The target is peptide deformylase, from Bacteria, and the binder is a small helical protein.

Target sequence: MAALKIVELGEPVLRQQCRKVTVINKKIKKLLDGMRETMYRSNGVGLAAPQVGVSKRIVVVDVGKGVWELINPEIVFQEGEEMGVEGCLSIPGVAGEVNRAARVRVRALDRQGRQQVITAEGLGARALQHEIDHLDGILFIDRAVKIGRQES

Starting binder sequence: SKKERIKQKLIQAFDMLKYIYLQGMEELDEDLFKAIQKARKDFVKNPENQKEKLKQLERLLDIVAKKVGEDHEKVKELRKFLEEIKKEL

A model of the two together, with the target as the first chain:
């Protein structure tokens, strides 16, 4: 599967409210495949469809325990706070300290159109919140309390 | 509408400015970054006074351009973009 081109800060698609997926067809499944490949090749833990130029509510996340493919995700519960460091494939070379909910529950569809509910903590919770923000045109630098260079 | 189109272009211009700052500076100046971030946030909350926000963008770009170089390709690109917006206003 060929990797998709990652758009960078300044591209308008990163600031759009992404549209819900109403039909999960072969095009959407192929997009999911391309997003997974792009995330892995870039050593990322998550990727949102607007980062590859597609204004649809689709994210992929893998924090080391297998991939979550989320269509039309919604955070339905959040609890606690945790400060942590984030980076973004669309803003290379930059890291920021961002406060996130420590635990989240996300409802979404999988690639077969089945409802799934994911409860996550730590890096998983952070990644989900980060990627879902992209679907609303929110970047981590909008929330960061501190920014700096990512070394090496 | 024209007003909404210009609003989106100004938001894009703020992001282009952030990109130049974040990618072009060797050392990040948190005060300058926060100033750019605040200016964008204020405009998103209250998208009136588009002419005033364009002038603010020009001033911020001047500051960033002094730090990253006036000849920087992205600086020239953003200046051209702002001139096009100015003509629409």
């Amino acid at each position: 599967m060929a990797a998709l081109k990652i758009v960078e800060l300044g591209e308008p698609v990163l600031r759009q409210q992404c549209r819900k997926v109403t039909v999960i067809n072969k095009k959407i499944k192929k997009l999911l495949d391309g997003m997974r490949e792009t995330m892995y090749r870039s050593n990322g833990v998550g990727l949102a469809a607007p980062q590859v130029g597609v204004s649809k509510r689709i994210v992929v996340v893998d924090v080391g325990k297998g991939v979550w493919e989320l269509i039309n995700p919604e955070i339905v519960f959040q609890e606690g706070e945790e400060m942590g460091v984030e980076g973004c494939l669309s803003i290379p070379g930059v890291a920021g300290e961002v406060n996130r909910a420590a635990r989240v529950r996300v409802r979404a569809l999988d690639r077969q159109g089945r409802q799934q509910v994911i409860t996550a903590e730590g890096l998983g919770a952070r990644a989900l919140q980060h990627e879902i923000d992209h679907l609303d045109g929110i970047l981590f630098i909008d929330r960061a309390v501190k920014i700096g260079r990512q070394e090496s | 509408s024209k007003k909404e189109r210009i609003k989106q272009k100004l938001i894009q211009a703020f992001d282009m400015l952030k990109y130049i700052y974040l990618q072009g500076m060797e050392e990040l100046d948190e005060d300058l970054f926060k100033a750019i971030q605040k200016a964008r946030k204020d405009f998103v909350k209250n998208p009136e006074n588009q002419k005033e926000k364009l002038k603010q963008l020009e001033r911020l770009l001047d500051i960033v351009a002094k730090k990253v170089g006036e000849d920087h390709e992205k600086v020239k690109e953003l200046r051209k973009f702002l001139e096009e917006i100015k003509k629409e206003l």

Every structure and every outcome below comes from a computational model judging predicted interfaces; nothing here has been measured.

## D15→N

D15 sits on the binder's first helix, where it rests against the target's L9 and R15 and forms a salt bridge with R15. N is nearly the same size but carries no charge. What verdict would you give D15→N for binding the target?

Strongly unfavourable: predicted binding goes far down, and the starting design stays the baseline. The model no longer finds a placement it trusts, so there are no new contacts to read. The likely reason is the missing negative charge opposite the target's R15.

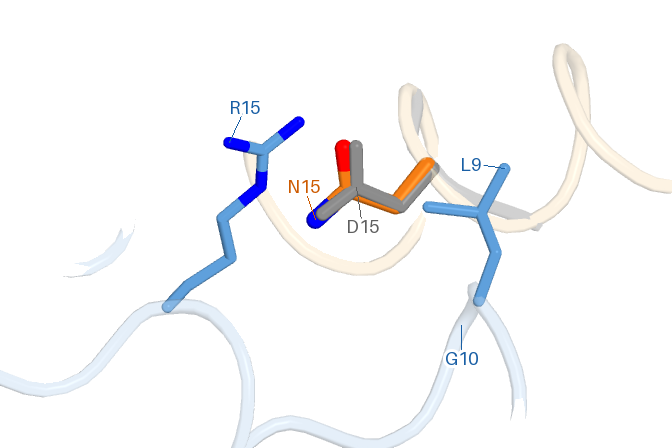
D15→N laid onto the earlier design's pose, near the target's L9, G10 and R15; the old side chain is gray, the new one orange and the target's residues blue. Each close-up shows one of several predicted models, with close polar atoms joined by dashes; a bond that most other predictions lack is treated as absent in the text.

## E73→P

E73 lies on the binder's fourth helix and has no steady contact with the target. P often disturbs a helix. Would you call this change a gain or a loss for binding?

Seemingly neither; the model predicts a wash, and the baseline stays. P73 has no steady target contact either, which probably explains the flat result. That says little about whether the helix itself tolerates a proline.

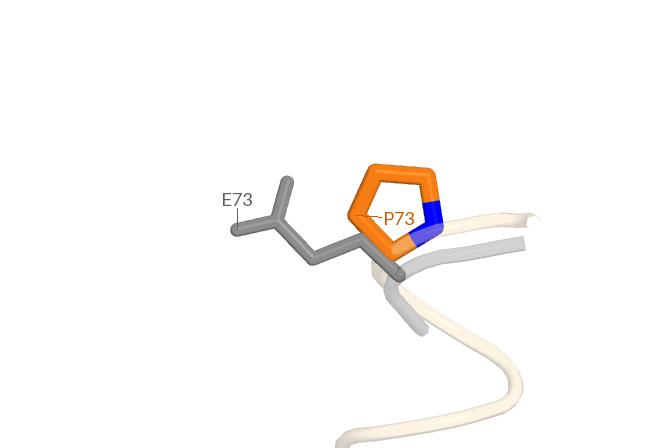
E73→P on the binder, with no target residue close enough to be drawn.

## D15→R, Q23→M and R40→M

Three changes arrive together. D15 holds its salt bridge with the target's R15. Q23, also on helix 1, lies against the target's P92 and hydrogen-bonds to its backbone. R40, on helix 2, rests against the target's R15 despite the like charge. Would this design outcompete the baseline?

No, plausibly it would lose by a wide margin, so the baseline stays. The model again gives no placement worth trusting. D15→R sets a positive charge where the target's R15 is already positive, a likely problem, though the trial cannot divide the blame among the three.

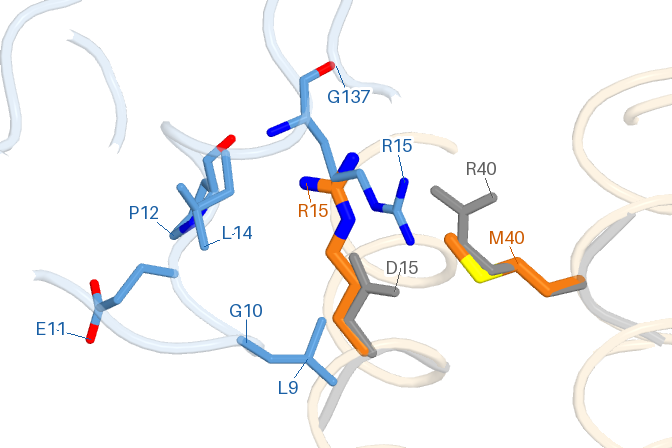
D15→R and R40→M laid onto the earlier design's pose, with the target's L9, R15 and G137 among the residues drawn.

## D15→I, L22→Q and Q23→Y

Here D15 becomes greasy, while L22 becomes polar. L22, on helix 1, sits against the target's V94, and its backbone hydrogen-bonds to R149. Q23, with its hydrogen bond to the backbone of the target's P92, becomes aromatic. What verdict would you give the trio?

Strongly unfavourable; predicted binding goes far down and the baseline stays. No reliable pose emerges. I15 cannot pair with the target's R15, and Q22 is a less natural neighbour for V94, so either may contribute, but neither is isolated here.

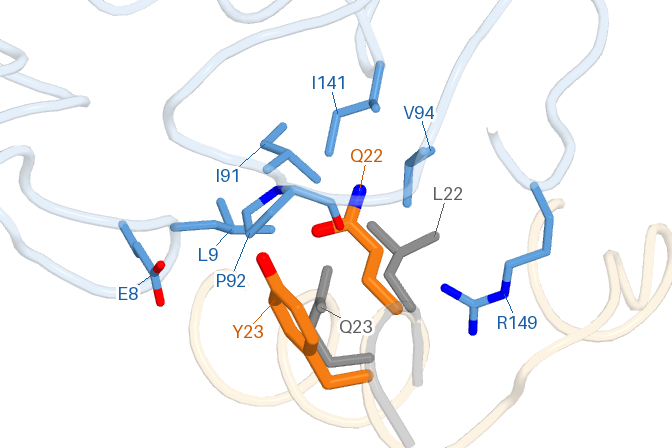
Q23→Y and L22→Q laid onto the earlier design's pose, near the target's I91, P92, V94 and R149.

## E30→Q, Q37→R and E48→K

Two of these changes are on helix 2. E30 only brushes the target's K146 and I147, while Q37 hydrogen-bonds to the backbone of I141. E48, in a loop, has no steady target contact. Is this design a gain or a loss, in your view?

Seemingly a gain: the model ranks it better, and all three changes carry forward into the new baseline. Q30 now hydrogen-bonds to the backbone of the target's I147. R37 does so to the backbones of I141, D142 and A144, and lies against D142, whose negative charge probably suits it. K48 still has no steady contact. The gain belongs to the set, not to any one change.

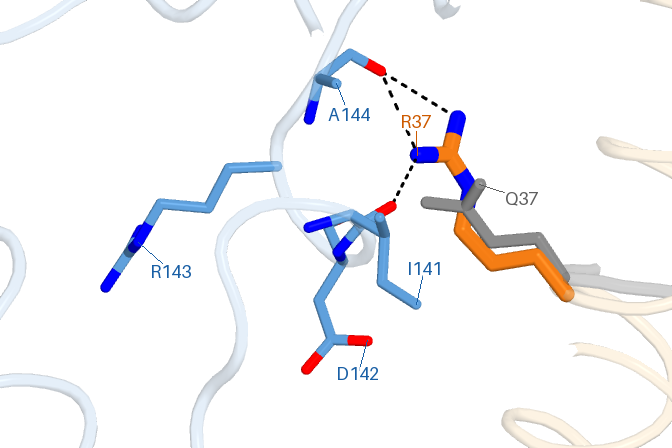
Q37→R beside the target's I141, D142, R143 and A144.

## E58→Y

E58 is on helix 3, without a steady contact to the target. Y is larger and aromatic. Would it help the design outcompete the baseline?

Plausibly not; the two look evenly matched in the prediction, and the baseline stays. Y58 finds no steady target contact, so its added surface probably has nothing on the target to work with.

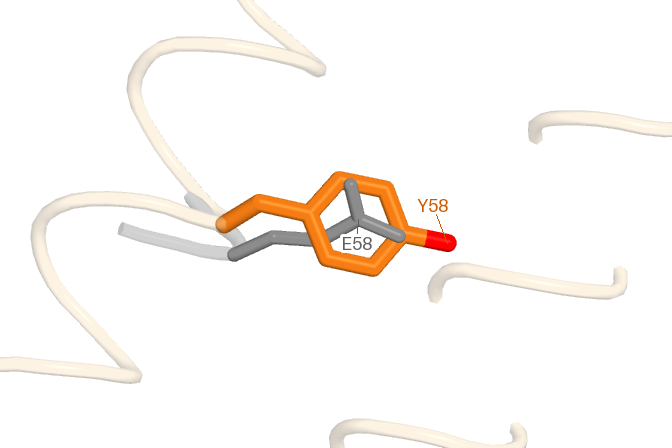
E58→Y on the binder, with no target residue close enough to be drawn.

## Y21→F

Y21, on helix 1, lightly brushes the target's I147 and R149. F keeps the ring and drops the hydroxyl. What verdict would you give Y21→F?

Favourable; predicted binding goes up, and F21 joins the baseline. Yet the recorded contacts do not explain it: F21 shows only a light touch on the target's R149. A less polar ring may suit this spot, but that is a guess.

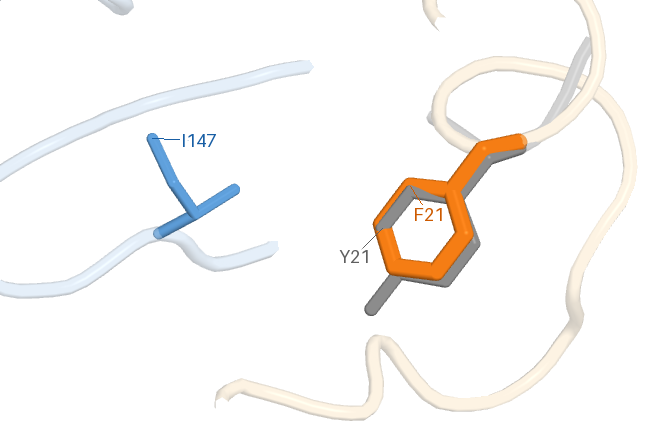
Y21→F beside the target's I147.

## Q12→Y, Q23→W and R40→E

Q12, on helix 1, hydrogen-bonds to the backbone of the target's G10 and rests against P12. Q23 hydrogen-bonds to the backbone of P92. R40 lies against the target's R15, like charge near like. All three change at once. A gain or a loss?

Seemingly a loss in predicted binding, so the baseline stays. W23 does spread over the target's L9, I91 and P92 and keeps the hydrogen bond. But Y12 merely grazes G10, and E40 now sits near D142, another negative charge. Elsewhere, the binder's Y19 loses its contacts with the target's E8, and L22 loses I141. The lost polar contacts may outweigh the new aromatic surface, though the changes cannot be separated.

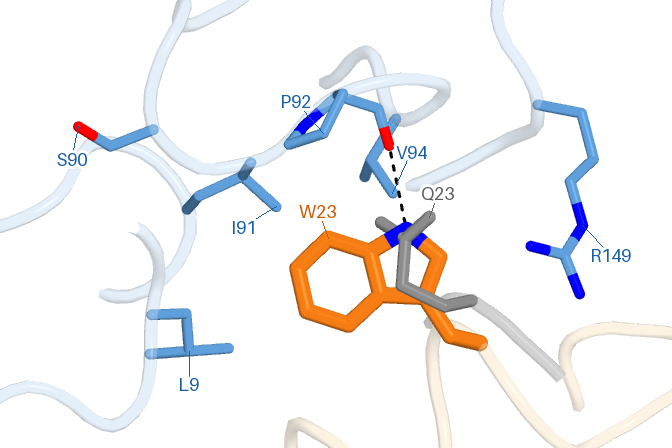
Q23→W near the target's L9, I91, P92 and V94.

## Q12→E

Now Q12 changes alone. It still starts with a hydrogen bond to the backbone of the target's G10 and a contact with P12. E is similar in size but negatively charged. Would this design outcompete the baseline?

No, plausibly it would lose, and the baseline stays. E12 keeps its place against the target's P12 but no longer hydrogen-bonds to G10. That missing bond is the likely cost of the change.

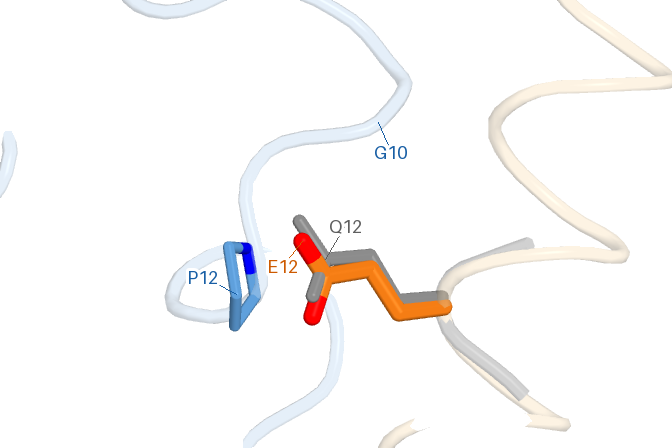
Q12→E beside the target's G10 and P12.

## E26→K

E26, in the loop after helix 1, lightly touches the target's R149. K reverses its charge. What verdict would you give?

Neutral; predicted binding is flat, and the baseline stays. K26 makes no steady contact with the target. The original touch was slight, so losing it probably matters little.

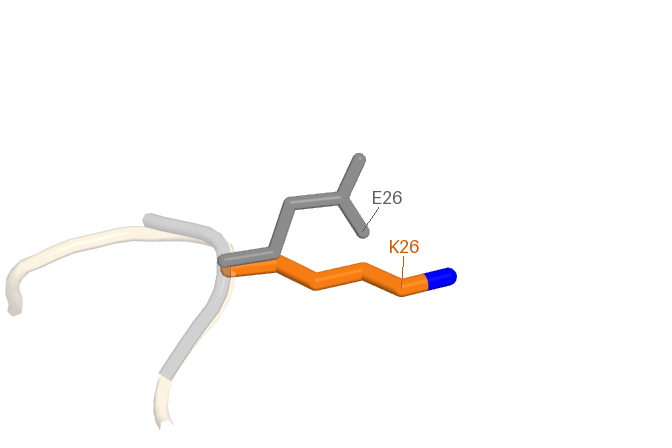
E26→K on the binder, with no target residue close enough to be drawn.

## D15→R, Q23→V and Q30→Y

D15 once more faces the target's R15 through a salt bridge. Q23 and Q30 hydrogen-bond to the backbones of P92 and I147 respectively. Would you say that changing all three is a gain or a loss?

Seemingly a heavy loss: the predicted ranking falls far, and the baseline stays. The model offers no dependable pose. Reversing the charge at D15 is a plausible contributor, since it places positive against positive, but V23 and Y30 remain untested on their own.

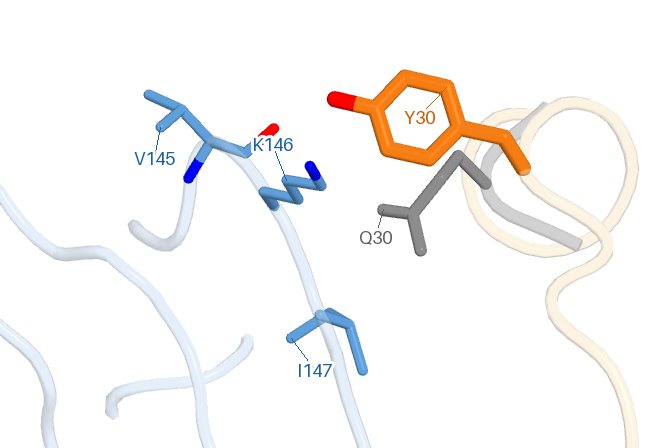
Q30→Y laid onto the earlier design's pose, near the target's V145, K146 and I147.

## Q23→Y

This time Q23 changes by itself, from a side chain that hydrogen-bonds to the backbone of the target's P92 to a larger aromatic one. Would the result outcompete the baseline?

Plausibly not; the prediction has them evenly matched, and the baseline stays. Y23 keeps the hydrogen bond and adds contact with the target's I91, P92 and V94. The binder's R40 also gains a salt bridge with D142. Meanwhile, Y19 loses its contacts with the target's E8 and L9. The gains and losses may roughly cancel.

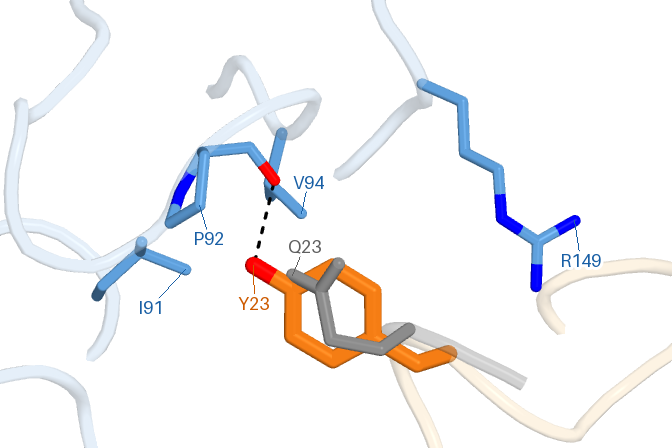
Q23→Y beside the target's I91, P92, V94 and R149.

## D15→R, L22→Y and R37→D

D15 pairs with the target's R15. L22 rests against V94 and I141, with its backbone hydrogen-bonded to R149. R37 lies against D142 and hydrogen-bonds to the backbones of I141 and A144. What verdict would you give these three changes?

Strongly unfavourable; predicted binding goes far down and the baseline stays. No trustworthy pose survives. Two of the changes put like charges together, R15 near the target's R15 and D37 near its D142, which is a likely source of trouble. The share of each is unknown.

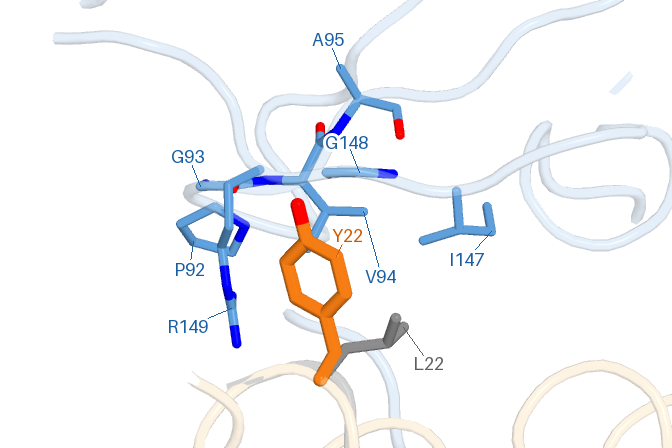
L22→Y laid onto the earlier design's pose, near the target's P92, V94, I147 and R149.

## M25→W

M25 sits in the loop between helices 1 and 2, where its backbone hydrogen-bonds to the target's R149. W is much bulkier. A gain or a loss?

Seemingly a loss in the model's view, and the baseline stays. W25 only skims R149, and the backbone hydrogen bond is gone. The extra bulk may fit poorly in this loop.

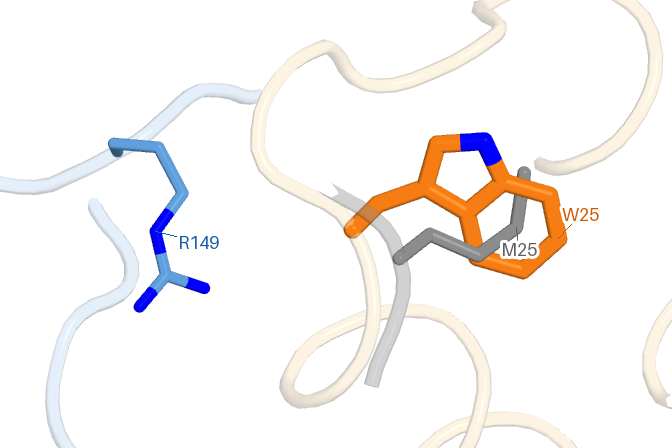
M25→W beside the target's R149.

## Y19→F, M25→E and L28→H

Y19, on helix 1, hydrogen-bonds to the target's E8 and rests against E8 and L9. M25 offers its backbone to R149. L28, in the loop, lies against I147, G148 and R149. Would changing all three outcompete the baseline?

Plausibly not; the designs look evenly matched in the prediction, and the baseline stays. F19 loses the hydrogen bond but reaches P92 as well as E8 and L9. E25 just touches R149, without the backbone bond. H28 keeps L28's neighbours, and the binder's L22 gains contact with I147. Losses and gains may offset, but the individual effects stay hidden.

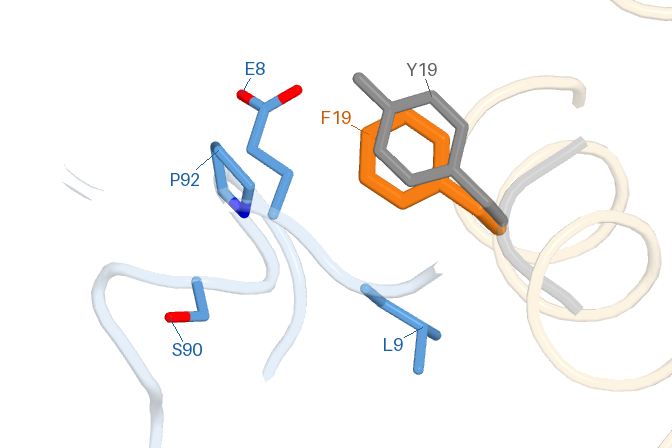
Y19→F near the target's E8, L9, S90 and P92.

## K18→L

K18, on helix 1, forms a salt bridge with the target's D142 but also sits close to the like-charged R15. L removes the charge altogether. What verdict would you give K18→L?

Favourable; predicted binding goes up, and L18 joins the baseline. It lightly touches the target's L9 and I141. Relief from the nearby positive charge of R15 may be worth more than the lost salt bridge.

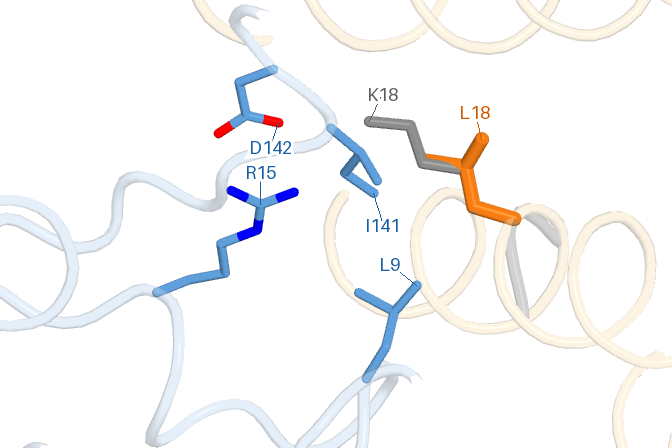
K18→L near the target's L9, R15, I141 and D142.

## F21→L, Q23→W and F33→M

F21 rests against the target's I147, and F33, on helix 2, against I141 and I147. Q23 lies against P92 and hydrogen-bonds to its backbone. Is this combined change a gain or a loss?

Seemingly a large loss in predicted binding, so the baseline stays. W23 reaches the target's L9, I91, P92 and V94 and keeps its hydrogen bond. But L21 only brushes R149, M33 keeps I147 without I141, and the binder's Y19 loses E8. The lost aromatic contacts may matter, though no single change is isolated.

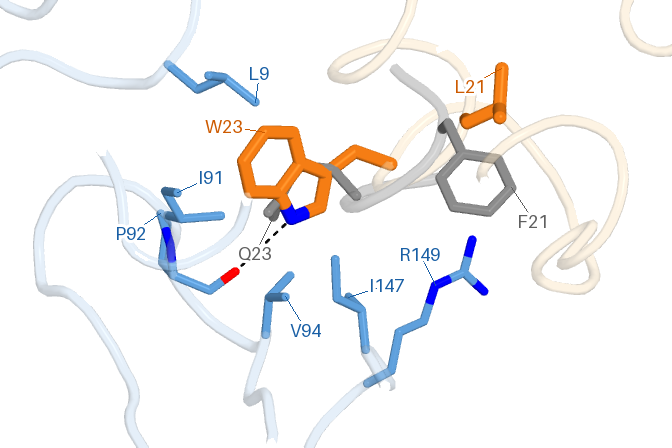
Q23→W and F21→L near the target's L9, I91, P92, V94 and I147.

## The final design

The best design is therefore the one carrying K18→L, Y21→F, E30→Q, Q37→R and E48→K. It is predicted to be far better than the start.

Final binder sequence: SKKERIKQKLIQAFDMLLYIFLQGMEELDQDLFKAIRKARKDFVKNPKNQKEKLKQLERLLDIVAKKVGEDHEKVKELRKFLEEIKKEL

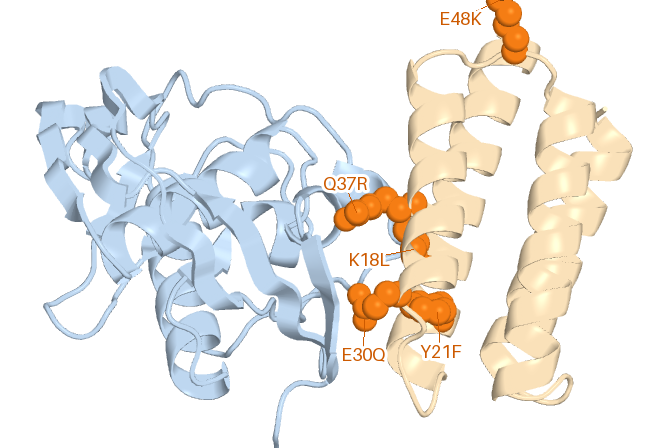
The whole final complex, with the target pale blue, the binder pale orange and the side chains that differ from the start shown as orange spheres.

## What this target wants from a binder

The predictions most clearly favor a negative charge at binder position 15, facing the target's R15. Removing it alone is costly, and every combination that replaces it also falls far. At position 12, they favor a polar, uncharged side chain such as Q, which can hydrogen-bond to the backbone of the target's G10.

Greasy side chains suit the middle of the interface. F at 21 and L at 18 each help when tested alone, while L22 and F33 sit against the target's V94, I141 and I147. Replacements at 22 and 33 appear only in losing combinations, so their own importance is less certain.

On helix 2, Q30 and R37 reach the target's backbone, and R37 also suits the negative D142. They arrive together, so their separate worth is unknown.

Position 23 is a caution: larger aromatics gain contacts there without a predicted gain in binding. Y alone is flat, and W appears only in losing sets. The loop at 25 seems a poor place for W. Above all, the predictions advise against placing positive charge by the target's R15 or negative charge by its D142, and suggest that changes far from the target, such as those at 58 and 73, do little for binding.